Editing a minibinder against a Corynebacterium single-stranded DNA-binding protein

The target was single-stranded DNA-binding protein from Corynebacterium.

Target sequence: MSNNLAQAYLVGNAVDHPQIRIKGLDGGPTLTTFRVAMNHRYQGADGQWKDGDPCYMEVQCWGALGDNVSATVCKGMSVIVVGRIVQSTWEANGEDGQPVTRSVLRVRATHVGPDLSARNVLVNVRKAVEQSAQQSAEQNLEQNTAQNQAGSPELVGVGAGGQEEEVEPAF

Starting minibinder: QRDRFTDAEKARIALRFARENPDLFRRIFGDDFDYAEVLDDDDDASEEQEERRHYDLFLLFEYLQYNRARFARYLQ

All structures and outcomes here were computed, and none was measured in the lab.

The first mutant, E50→R, underperformed the starting design in silico. The binder's E50, in helix 4, had only grazed the target's W90 and A92, and arginine made no steady contact. Binder L59 also lost its packing against target R21. A positive charge may have been unwelcome near this arginine-rich surface, though no direct clash appeared.

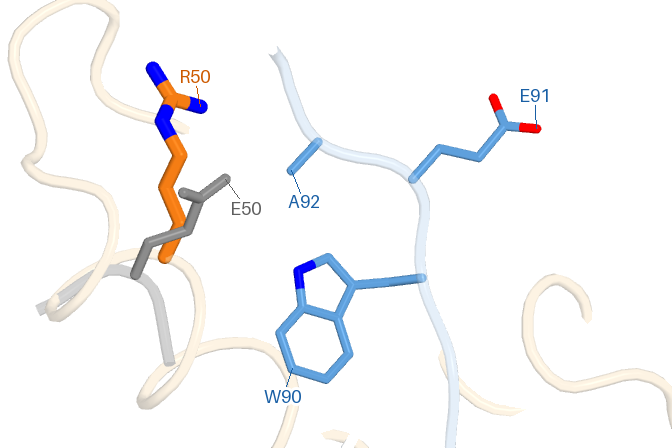
E50→R beside target W90, E91 and A92, with the old side chain in gray, the new one in orange and the target's residues in blue. Dashes in these pictures mark polar contacts in a single prediction; the description keeps to bonds found in a majority of the models.

With G30→W, predicted binding was essentially unchanged. This loop glycine had brushed the target's I20, R21 and K23, but tryptophan, for all its surface area, found no lasting partner. The starting design remained the current lead.

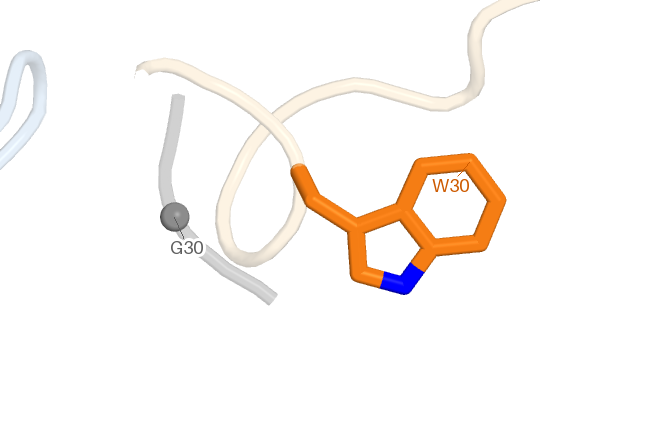
G30→W, with the old binder laid onto the new pose and no target residue close enough to be drawn.

The edit D56→G came out about even by the score and was not kept. It removed a salt bridge between helix 4 and the target's R21, leaving no steady contact at that position. The ion pair apparently contributed little, as often happens when water competes for both charges.

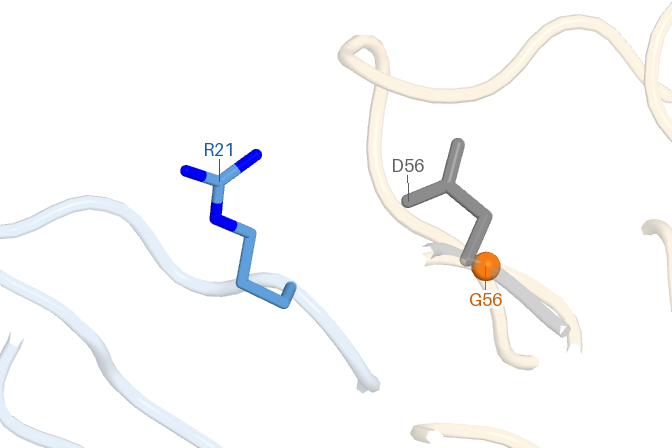
D56→G next to target R21.

F29→D was expected to reduce affinity severely. The phenylalanine, in helix 2, had packed against the target's I22, and with aspartate there the complex could not be modelled with confidence. Replacing an oily ring with a small charged group probably removed a hydrophobic anchor, and may also have unsettled the binder's fold.

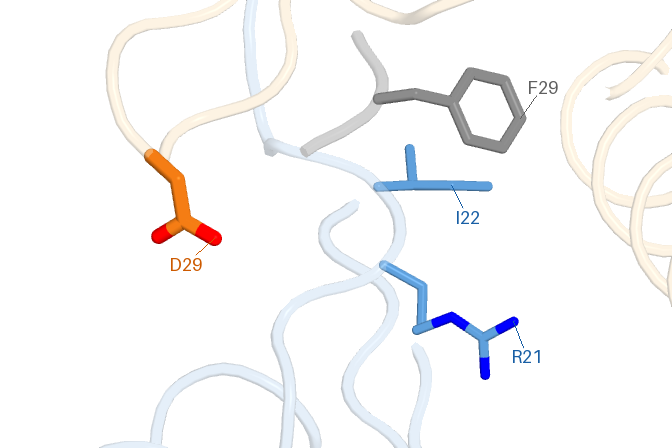
F29→D near target R21 and I22, with the mutant laid onto the earlier design's pose.

F58→Y improved predicted binding and became the current lead. Both rings packed from helix 4 against the target's S88, but the surrounding contacts shifted. Binder E51 gained a salt bridge to target R106, and binder Y55 packed against R106 in place of V104. The binder also lost packing from E47 to target R102 and from L59 to target R21. The added hydroxyl showed no hydrogen bond to the target, so the benefit may have come from how the helix settled against R106.

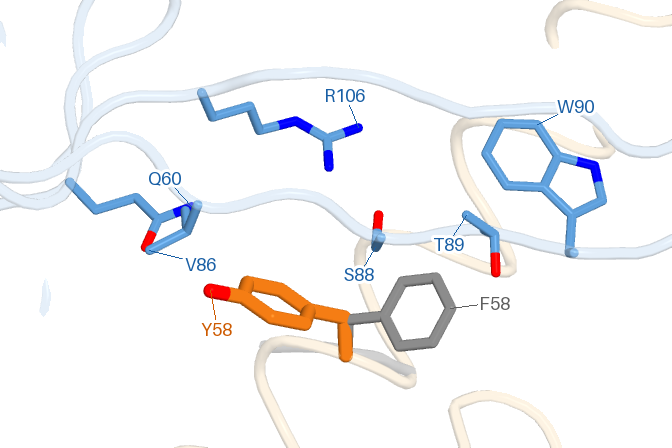
F58→Y among target Q60, V86, S88, T89, W90 and R106.

The next mutant, I28→D, was inferior to the current lead by the score. This helix 2 position kept its backbone hydrogen bond to the target's K23, and the aspartate touched target L25, but it also brought a negative charge close to target D26. That repulsion plausibly outweighed a new salt bridge from binder R70 to D26. A hydrogen bond from binder D32 to target Q19 was lost as well.

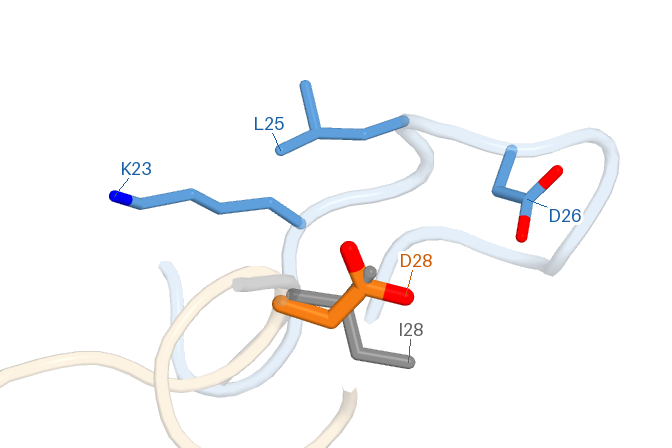
I28→D beside target K23, L25 and D26.

H54→R was expected to hurt badly. Like the histidine, arginine packed from helix 4 against the target's W90, but the bridge from binder E51 to target R106 disappeared, along with the bond from binder D32 to target Q19. A long, flexible side chain may have been a poor substitute for a compact ring against tryptophan.

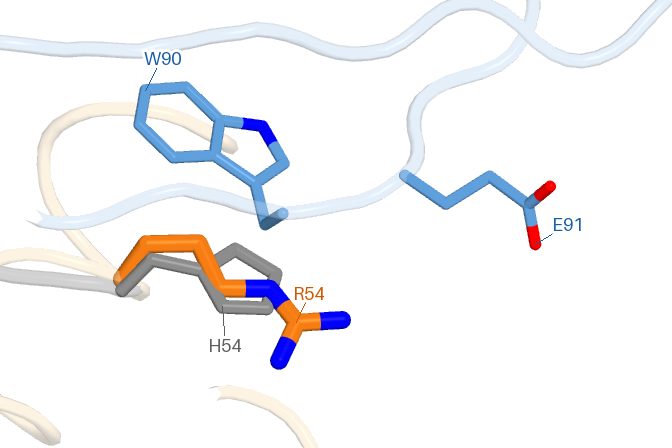
H54→R with target W90 and E91.

E47→Y made no appreciable difference in silico and was set aside. The glutamate in helix 4 had formed a salt bridge with the target's R102. Tyrosine packed against that arginine instead, while binder E50 took over the bridge, which may explain the even result. Binder Y55 also gained packing on target R21, and binder D32 lost its bond to target Q19.

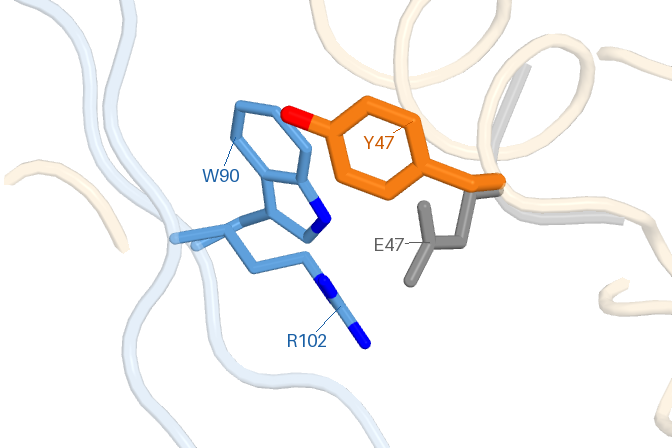
E47→Y with target W90 and R102.

Under H54→I, predicted binding was greatly reduced. Isoleucine still reached the target's W90, yet binder E51 lost target R106, D32 lost target Q19, and Y55 no longer packed on target E58. New contacts from binder E62 to target R106 and from binder Y63 to target G28 did not compensate. As with arginine, merely touching W90 was not enough, which suggested that histidine's shape or polarity mattered.

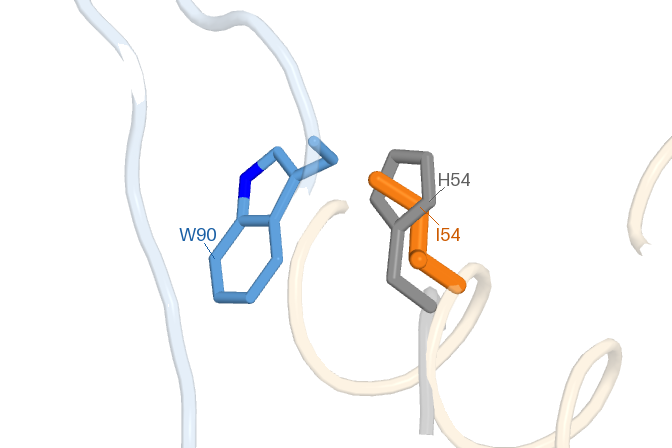
H54→I against target W90.

I28→L outperformed the current lead in silico and replaced it, carrying Y58 along. Leucine preserved the backbone bond to the target's K23 and added packing against target I22. Binder R27 and Y55 picked up packing on target L25 and R21, respectively, while the bond from binder D32 to target Q19 dropped out. Leucine is the same size as isoleucine but branches farther from the backbone, which probably helped it reach I22.

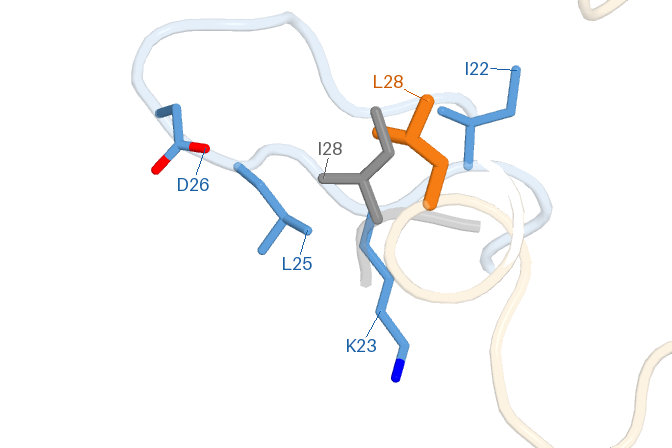
I28→L among target I22, K23, L25 and D26.

N67→V was expected to leave affinity about where it was, and it was not carried forward. Asparagine and valine alike only skimmed the target's G28 and P29 from this loop position. Binder R70 gained a hydrogen bond to the backbone of target D26, with no evident benefit.

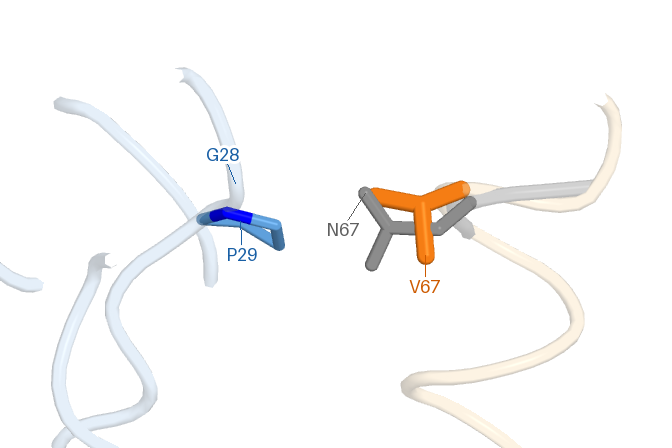
N67→V near target G28 and P29.

By the score, H54→Y was inferior. In the current lead, histidine packed against both S88 and W90 of the target, whereas tyrosine kept only W90. Binder Y55 slid from target R106 to V104, and new packing from binder E47 and E50 onto target R102 and W90 did not make up the difference. Tyrosine cost less than arginine or isoleucine had in the earlier lead, consistent with a preference for a flat ring, ideally a small one.

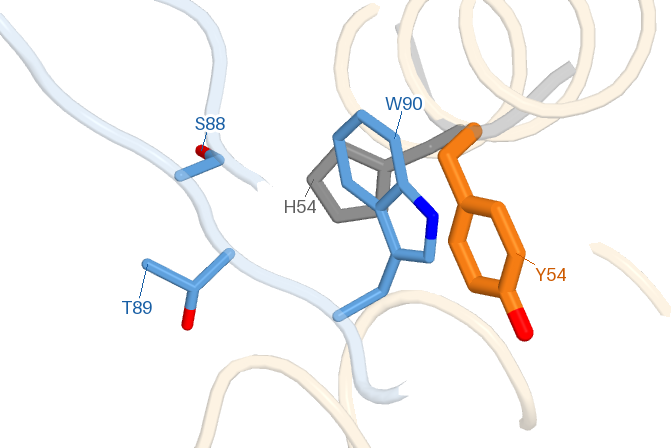
H54→Y with target S88, T89 and W90.

D32→Q reduced predicted binding. By this point the loop aspartate had no steady contact with the target, and glutamine only brushed target Q19, I20 and R21. Binder Y55 lost its packing on R21, but these small changes did not clearly explain the outcome.

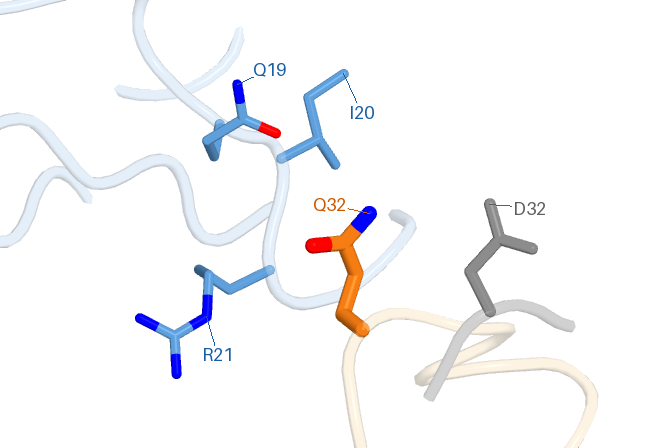
D32→Q near target Q19, I20 and R21, with the old binder laid onto the new pose.

The mutant L28→Y underperformed in silico. Tyrosine kept the backbone bond to the target's K23, packed against target L25 and D26, and hydrogen-bonded to D26, but it gave up I22. Binder R27 and Y55 also lost their packing on target L25 and R21. Of the side chains tried here, only leucine packed on I22, suggesting that this hydrophobic fit was worth more than extra contacts along the target's loop.

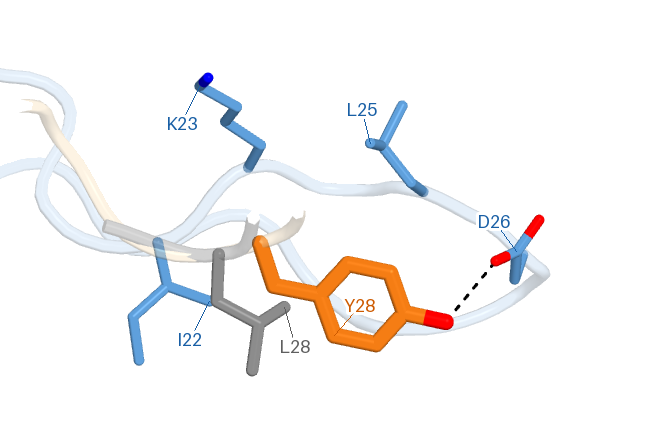
L28→Y among target I22, K23, L25 and D26.

Y66→L was expected to enhance affinity and was kept. At the end of helix 4, leucine packed against the target's P29 and W62, just as tyrosine had. Binder Y58 regained packing on target S88, and binder R70 formed a salt bridge with target D26. The smaller, nonpolar side chain may have fitted more easily between proline and tryptophan, letting its neighbors settle.

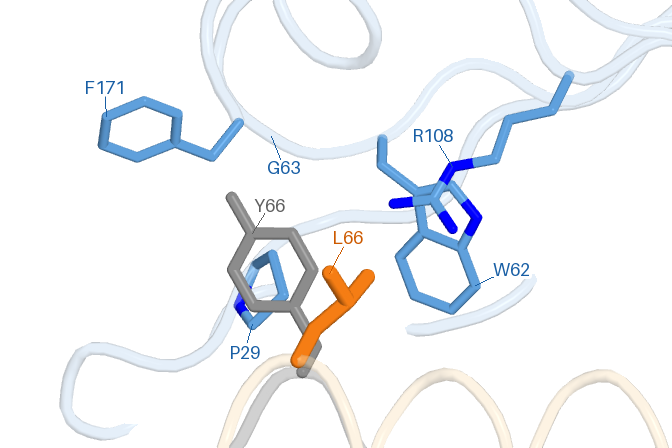
Y66→L with target P29, W62, G63, R108 and F171.

That mutant was the best design overall. It combined F58→Y, I28→L and Y66→L, and its predicted binding was far better than the starting design's, with a confidently modelled interface.

Final minibinder: QRDRFTDAEKARIALRFARENPDLFRRLFGDDFDYAEVLDDDDDASEEQEERRHYDLYLLFEYLQLNRARFARYLQ

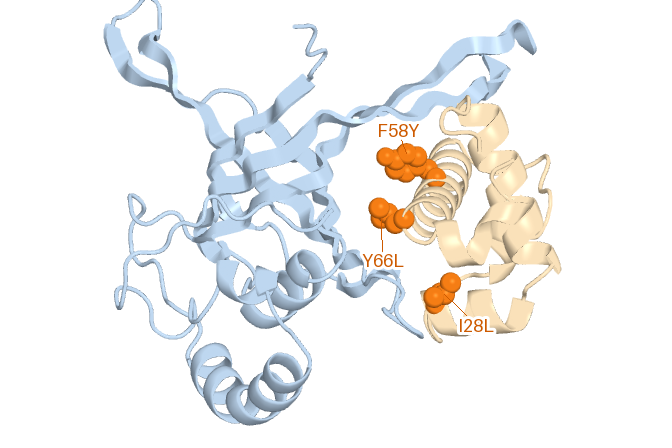
The final complex, with the target in pale blue, the binder in pale orange and the side chains that differ from the start as orange spheres.

For this target, the predictions favored well-fitted packing along binder helices 2 and 4. In helix 2, that meant leucine at 28 and phenylalanine at 29 against the target's I22, with a backbone hydrogen bond to its K23. In helix 4, it meant histidine at 54 against target W90, tyrosine at 58 against target S88, and leucine at 66 against target P29 and W62. Binder Y55, L59 and Y63 filled out this face, E51 and E62 paired with target R106 and R108, D7 hydrogen-bonded to target T89, and R27 and R70 paired with target D26, although none of these positions was edited.

The predictions disfavored aspartate at binder positions 28 and 29, tyrosine at 28, arginine at 50, glutamine at 32 and every replacement tried for H54. Positions 30, 47, 56 and 67 tolerated the edits tried but gained nothing. What the models rewarded was modest adjustment of side chains already at the interface, with care for the fit around the target's I22, W62 and W90.